# Substitutions in a minibinder against a KTSC domain-containing protein

The target, a KTSC domain-containing protein from Flavobacteriaceae, or possibly one domain of it: MIKYLPKILLMALLCSCQGQQNCRDLPQQFESYYTAKDKISNAAFKVEDTFNTSRSSWIKNAHYYSCNGRTGFLIISTKTDSYIHQNVPVALWNEFKVASSLGRFYNLNLKNKYQLTPEN

The starting binder, 66 residues long: NASSGSGSISPETRARLQAILEIIREMKRILKEQKKKDPEKRKKLFLAILELSNIEHDILNIFDEN

In silico complex, binder last:
């Protein structure tokens, strides 16, 4: 009984990882925003974080995904769209979470600075 | 007669900006449909939609005053 427990746990760990792509294997460029959002949101990351954005009228969701714990993807969602940012420093993410104005912080620090554009 | 504090947006100005937001959203809808139909211009259309979104969010930030 005890001899099989480590094998069962290892098999369960392998099965769990088999359905999830490692964040280090993500491509440098994506065909579309849909593909990028799908692959990023389904991959395993060292850091995955979010916070309540209800104090913003237009930022409905913000998720941060970091493979190395230093920089990462930031996905901002509005009512109708998602905006993907790459190479966002974790310090900037931590400042965003506590900014007095989420919309102003975004415009000054994130907009047009970290934008992920699709390949085509 | 009308006394307004600095930093307030008049109801008329707010209504005009709201109408502009609705136009921007319609422009984005049209461009998104074109992007589905035109793979050759997909990146150009994506960038155009992004610029319209930037303007939309600037206006929304004005409303939020946060």
């Amino acid at each position: 009984m005890i001899k099989y427990l480590p094998k069962i746990l290892l098999m369960a760990l392998l099965c769990s990882c088999q359905g999830q792509q490692n964040c280090r294997d993500l491509p440098q460029q994506f065909e579309s925003y849909y593909t990028a959002k799908d692959k990023i949101s389904n991959a395993a990351f060292k850091v995955e974080d979010t916070f309540n954005t209800s104090r913003s009228s237009w930022i409905k969701n913000a998720h941060y995904y970091s493979c190395n714990g230093r920089t990462g993807f930031l996905i901002i969602s509005t009512k109708t769209d998602s905006y993907i940012h790459q190479n966002v420093p974790v310090a900037l993410w931590n400042e965003f979470k506590v900014a007095s104005s989420l919309g102003r912080f975004y415009n000054l620090n994130l907009k047009n600075k970290y934008q992920l554009t699709p390949e085509n | 007669n009308a006394s307004s504090g600095s930093g307030s947006i008049s109801p008329e100005t707010r209504a005009r900006l709201q109408a502009i937001l609705e136009i921007i959203r319609e422009m984005k809808r049209i461009l998104k449909e074109q992007k589905k139909k035109d793979p050759e211009k997909r990146k150009k259309l994506f960038l155009a939609i992004l610029e319209l979104s930037n303007i939309e969010h600037d206006i929304l930030n004005i409303f939020d005053e946060n």

The binder meets the target mainly through its second helix. Near the start of that helix, binder F46 rests against target Y33, T117 and P118, while binder R42 and K43 touch target N120. In the middle, binder L50, S53 and H57 gather around target Y83, and binder N54 and D58 engage a polar patch made of target N107, K111 and N112. Toward the end, binder L60, N61 and D64 meet the region of target S57, W58 and G103. From the first helix, binder K28 and K32 form salt bridges with target D81.

All structures and binding outcomes here are computed predictions, not measurements. Each mutant is made from, and compared with, the best design so far, called the parent.

1. Can the S4G mutant out-bind the parent? No, it is predicted to tie. Binder position 4 lies in the N-terminal loop, where neither serine nor glycine keeps a lasting contact with the target. Removing the side chain probably takes nothing from the interface. The starting design remains the parent.

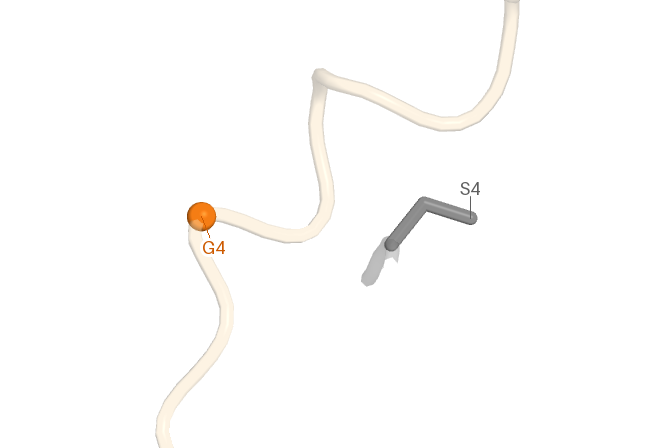
S4G, with the old binder laid onto the new pose and no target residue near enough to draw; close-ups show the old side chain in gray, the new one in orange and target residues in blue. These views use one predicted model apiece and draw its polar contacts as dashes; the discussion ignores those that don't recur across predictions.

2. What is the expected binding outcome of L50E? Probably unchanged binding. Binder L50, in the second helix, packs against target Y83 and Q115, whereas glutamate only grazes them and target Y33. Other contacts shift too. Binder H57 gains contacts with target Y106 and N107, binder N61 trades target W58 for the backbone of target R104, and binder D58 loses its hydrogen bond to target N107. These gains and losses may cancel. The parent keeps L50.

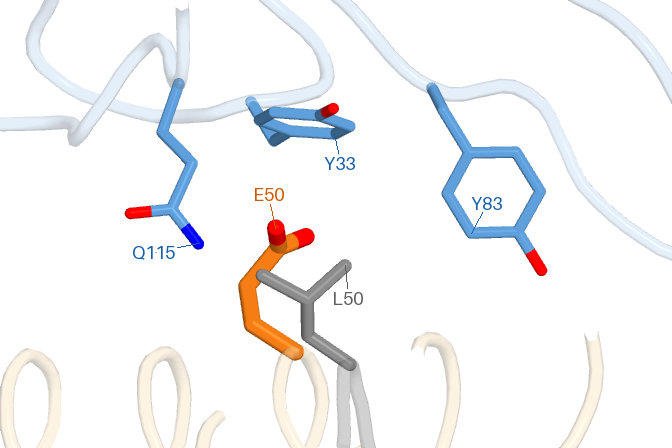
L50E, shown with target Y33, Y83 and Q115.

3. Is binding to the target preserved in the N66Q mutant? Yes, predicted binding is essentially preserved. The binder's last residue makes no persistent contact as either asparagine or the longer glutamine. Binder N61 stops packing against target W58, at no apparent cost. The substitution is not carried forward.

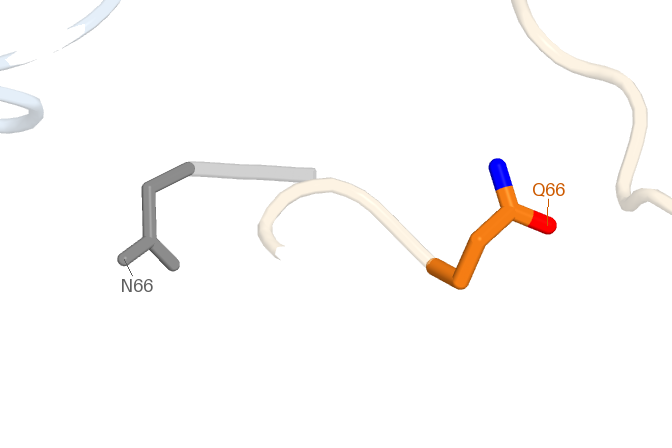
N66Q, with the old binder laid onto the new pose and no target residue close enough to appear.

4. Is L60Q a good idea or a bad idea for binding? Neither, really: modelled binding holds steady. Binder L60, late in the second helix, lies against target W58, and glutamine does the same, plausibly because its methylenes and flat amide can also cover an aromatic ring. Binder H57 gains a hydrogen bond to target Y83, while binder N61 loses its packing with target W58. The parent is unchanged.

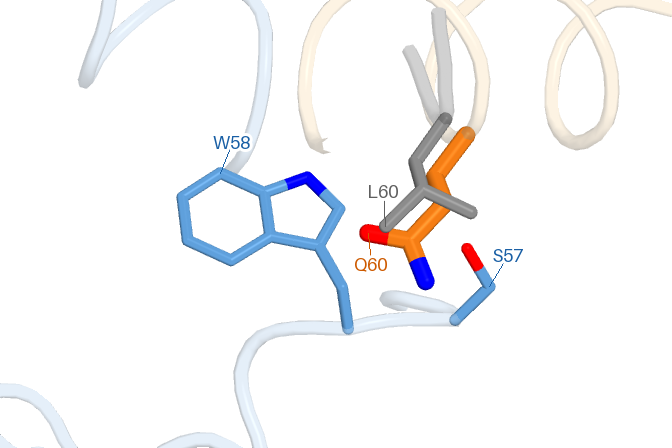
L60Q, shown with target S57 and W58.

5. How does the D64Q mutant compare with the parent in affinity? It is predicted to fall short. Binder D64, near the end of the second helix, sits against target S57 and hydrogen-bonds to both its side chain and its backbone. The mutant cannot be placed reliably on the target, so its contacts are unknown. A likely explanation is that this loop prefers a charged carboxylate to a neutral amide as its hydrogen-bond acceptor. D64 stays.

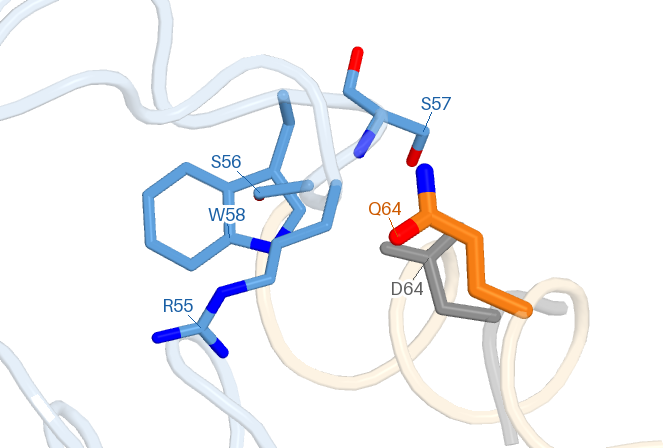
D64Q, laid onto the parent's pose, with target R55, S56, S57 and W58.

6. Can the N54D mutant bind more tightly than the parent? No, its computed binding is weaker. Binder N54, midway along the second helix, hydrogen-bonds to target N112 and meets target K111 through packing and a backbone hydrogen bond. Aspartate might seem attractive beside a lysine, but the mutant has no dependable binding pose. Since the shape hardly changes, the loss of the amide's hydrogen-bond donor or the added charge may be responsible. The parent keeps N54.

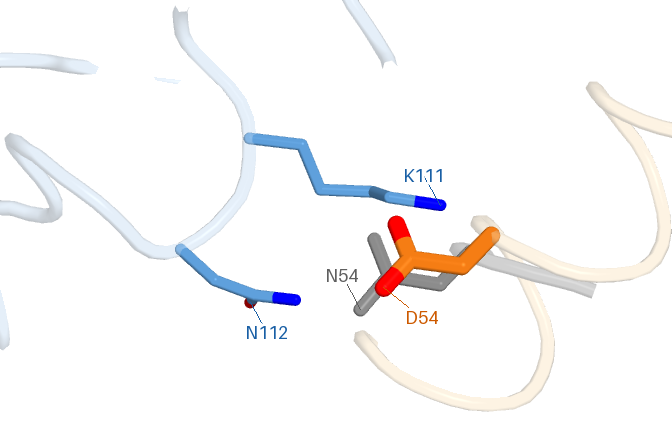
N54D, shown with target K111 and N112.

7. What should be expected of F46I? Probably diminished binding. Binder F46, early in the second helix, packs against target Y33, T117 and P118. With isoleucine, the arrangement of the complex becomes uncertain. Tyrosine and proline both pair well with aromatic rings, and a shorter, branched side chain probably cannot cover the same surface. The substitution is dropped.

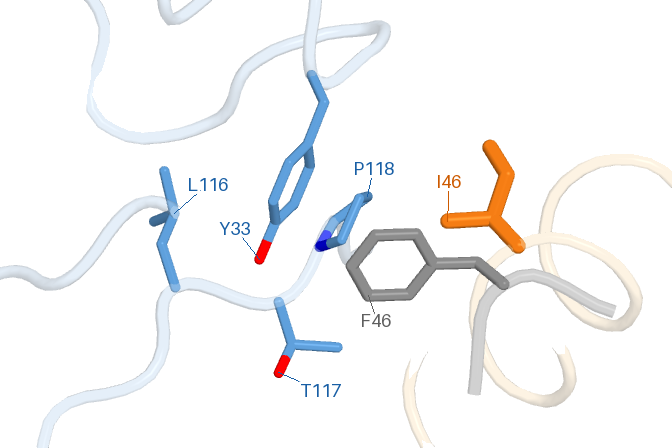
F46I, shown with target Y33, L116, T117 and P118.

8. Is binding preserved in the L50D mutant? No, it is predicted to be reduced. The substitution removes the leucine that lies against target Y83 and Q115, and no trustworthy pose shows what aspartate does instead. Charge alone is an unlikely cause, because glutamate is tolerated here. Aspartate is shorter, offers less nonpolar surface and is less comfortable in a helix, any of which could matter. L50 stays.

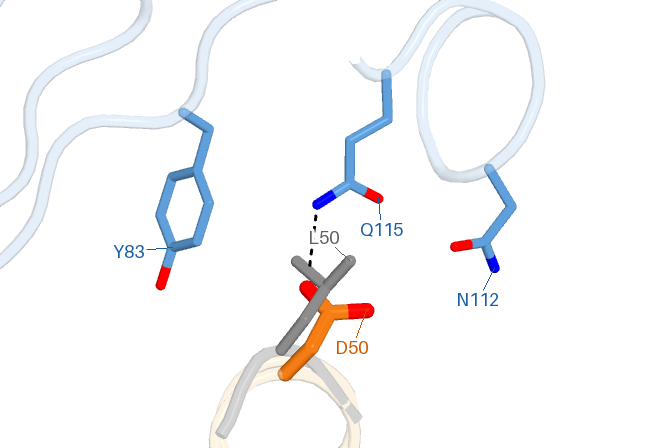
L50D, shown with target Y83, N112 and Q115.

9. F46M: good or bad for binding? Bad, as modelled affinity drops. Methionine is hydrophobic and more flexible than isoleucine, yet this mutant also lacks a well-defined pose. Together, the two results suggest that target Y33, T117 and P118 favor the broad, flat ring of binder F46 over hydrophobicity alone. The starting design is still the parent.

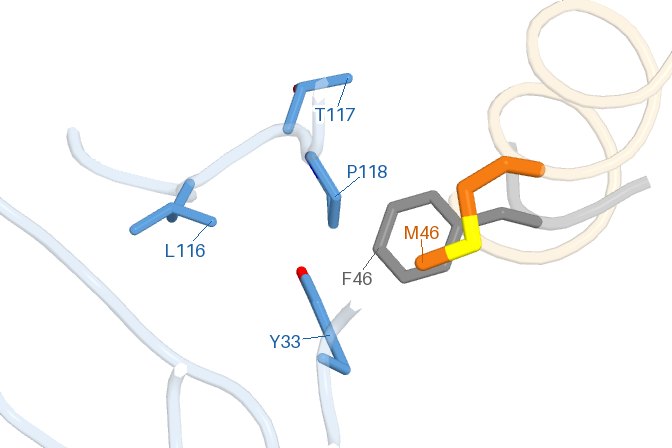
F46M, shown with target Y33, L116, T117 and P118.

10. How does the affinity of the D64E mutant compare with the parent's? The mutant is predicted to outperform the parent. Binder E64 retains the packing and hydrogen bonds that aspartate makes with target S57, and also touches and hydrogen-bonds to target S56. The extra methylene appears to let the carboxylate reach more of the loop. Glutamine has similar reach but fares poorly, so charge probably matters along with length. Binder D58 loses its hydrogen bond to target N107. The D64E mutant becomes the parent.

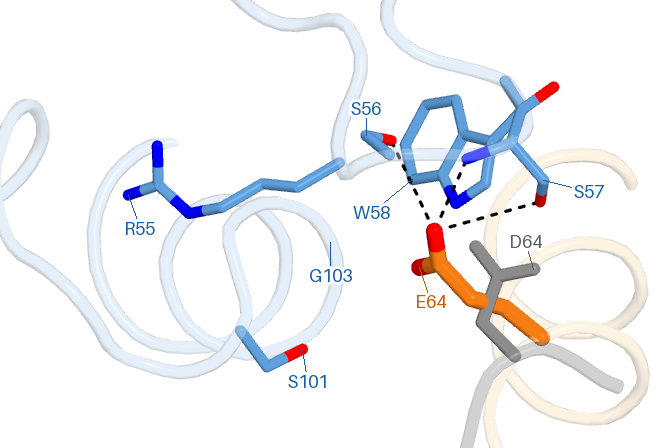
D64E, shown with target R55, S56, S57, W58, S101 and G103.

11. Can the E64S mutant out-bind this parent? No, it is predicted to fall far short. The glutamate that engages target S56 and S57 is gone, and the mutant has no convincing placement. Serine can form hydrogen bonds, but it is short and neutral, so it lacks both features that seem useful at binder position 64. The parent keeps E64.

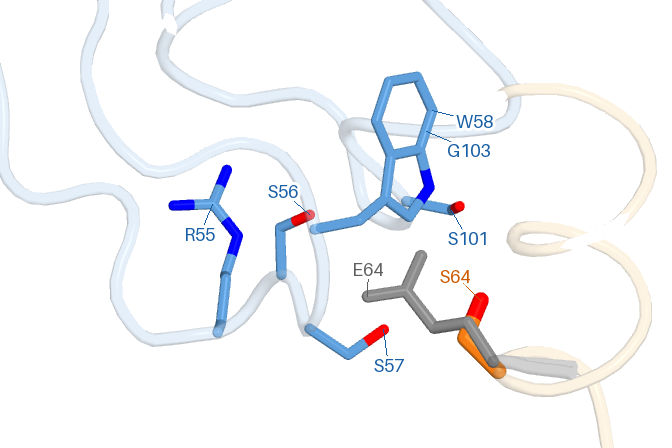
E64S, laid onto the parent's pose, with target R55, S56, S57, W58, S101 and G103.

12. What is the expected effect of N61T? Probably improved binding. In the parent, binder N61, late in the second helix, touches target G103 and hydrogen-bonds to the backbone of target R104. Threonine packs against both and hydrogen-bonds to target W58 and N107. Its compact pairing of hydroxyl and methyl seems to suit a spot that offers polar partners and close packing. Elsewhere, binder D58 regains its hydrogen bond to target N107 and binder E65 forms one with target S101, though binder E64 no longer packs against target S57. The parent is now D64E/N61T.

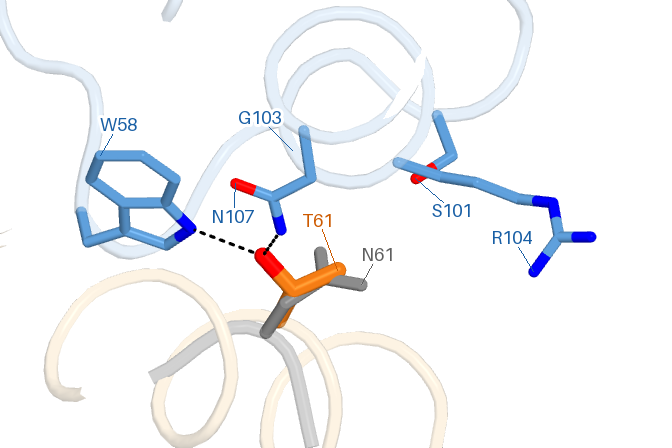
N61T, shown with target W58, S101, G103, R104 and N107.

13. Does the D58E mutant preserve binding? Yes, computed binding is about the same. At binder position 58, in the second helix, either acid forms a salt bridge with target K111. Aspartate also hydrogen-bonds to target N107, whereas glutamate simply rests against it. Keeping the charge pair may be what makes the extra length acceptable. The parent retains D58.

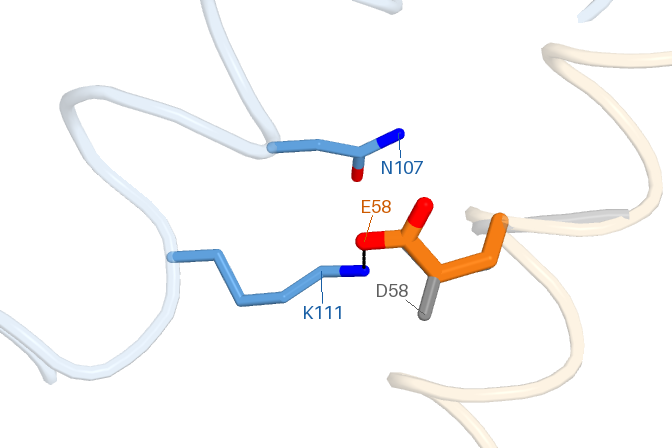
D58E, shown with target N107 and K111.

14. On the D64E/N61T parent, is F46M a good idea or a bad one? A bad one: predicted binding drops steeply. Where phenylalanine spans target Y33, T117 and P118, methionine reaches only P118. Binder L50, a helical turn away, also loses its packing against target Y83. This suggests that the ring both makes its own contacts and helps seat the neighboring stretch of helix. F46 stays.

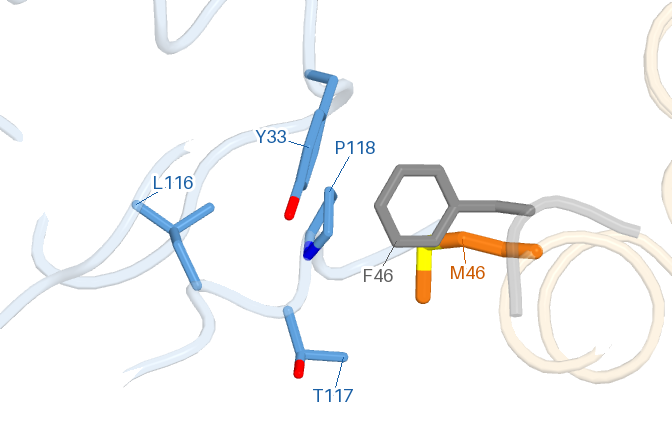
F46M, with target Y33, L116, T117 and P118 drawn around it.

15. How does the K43Y mutant measure up to the parent? Its predicted affinity is far lower. Binder K43, early in the second helix, lies against target N120, and the tyrosine mutant yields no reliable pose. That modest contact does not explain so large a loss. Perhaps a flexible, positive side chain suits this end of the target, which includes the acidic E119, better than a bulky ring does. The parent keeps K43.

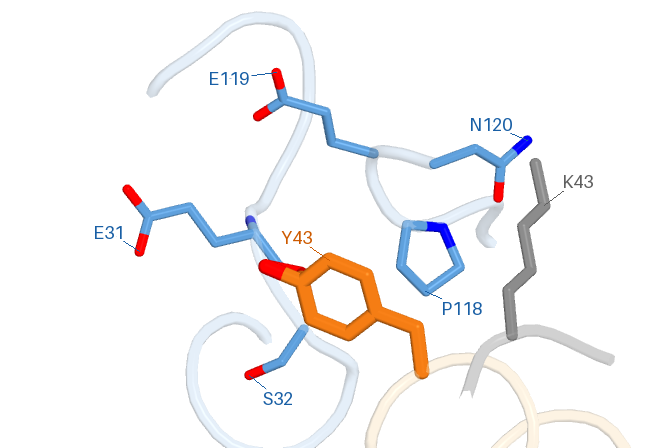
K43Y, shown with target E31, S32, P118, E119 and N120.

16. Can the E65W mutant beat the parent? No, it is expected to bind less well. Binder E65, at the end of the second helix, hydrogen-bonds to target S101. Tryptophan gives up that bond and only brushes target R104, so its large ring apparently finds little to bury itself against. Binder E64 recovers its packing with target S57, which seems too little to compensate. The substitution is not kept.

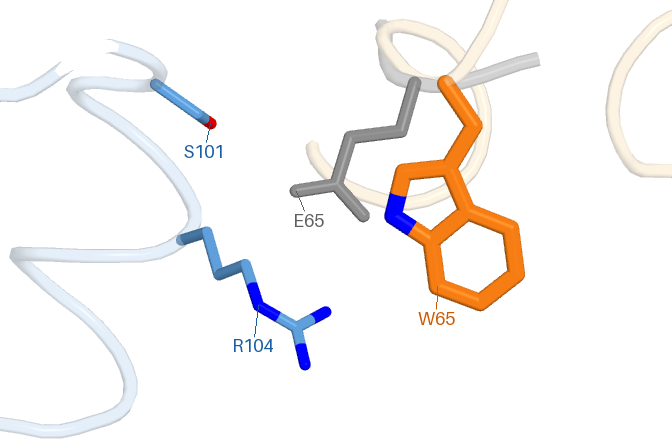
E65W, shown with target S101 and R104.

17. What binding outcome is expected from S6G? Probably no change. Binder position 6 is in the N-terminal loop and has no stable contact with the target as serine or as glycine. As at position 4, the side chain seems to contribute little. The parent stays as it is.

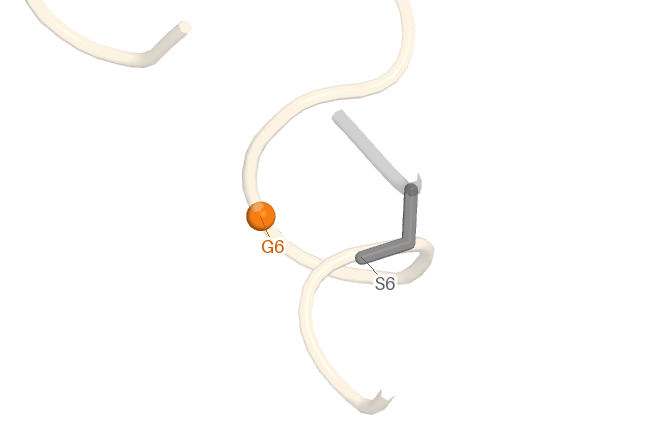
S6G, with the old binder laid onto the new pose and no target residue within drawing range.

The best design overall is N61T/D64E. It is predicted to bind far better than the starting design, and its interface is modelled with confidence.

Its sequence: NASSGSGSISPETRARLQAILEIIREMKRILKEQKKKDPEKRKKLFLAILELSNIEHDILTIFEEN

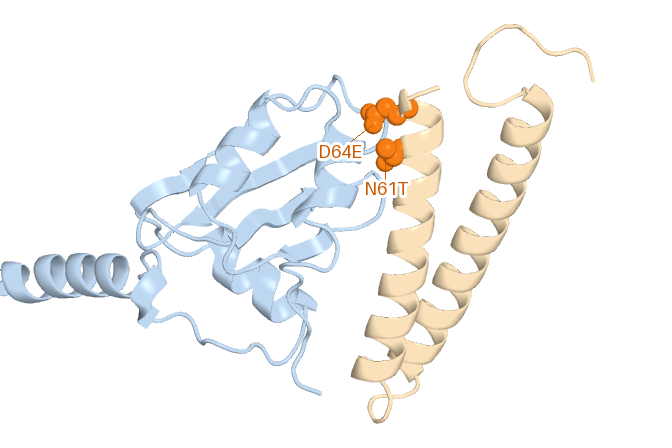
The whole final complex, with the target in pale blue, the binder in pale orange and the side chains changed by N61T/D64E as orange spheres.

What does this target want from a binder? The predictions favor a helix held by an aromatic ring near one end and well-fitted hydrogen bonds near the other. Binder position 46 does best with phenylalanine against target Y33, T117 and P118. Position 61 favors compact, polar threonine among target W58, G103, R104 and N107. Position 64 favors glutamate, which seems to have both the charge and the reach for target S56 and S57.

Along the rest of the helix, the predictions support asparagine at binder position 54 beside target K111 and N112, either acid at 58 opposite target K111, lysine at 43 by target N120, and glutamate at 65 by target S101. Binder K28, K32, S53 and H57 complete the interface around target D81, Y83 and W58, though no substitution tests them. There is room for glutamate at binder position 50 and glutamine at 60, and the small changes at 4, 6 and 66 make little predicted difference.

The predictions argue against isoleucine or methionine at binder position 46, aspartate at 50 or 54, neutral glutamine or serine at 64, and the bulky aromatics tried in place of K43 and E65.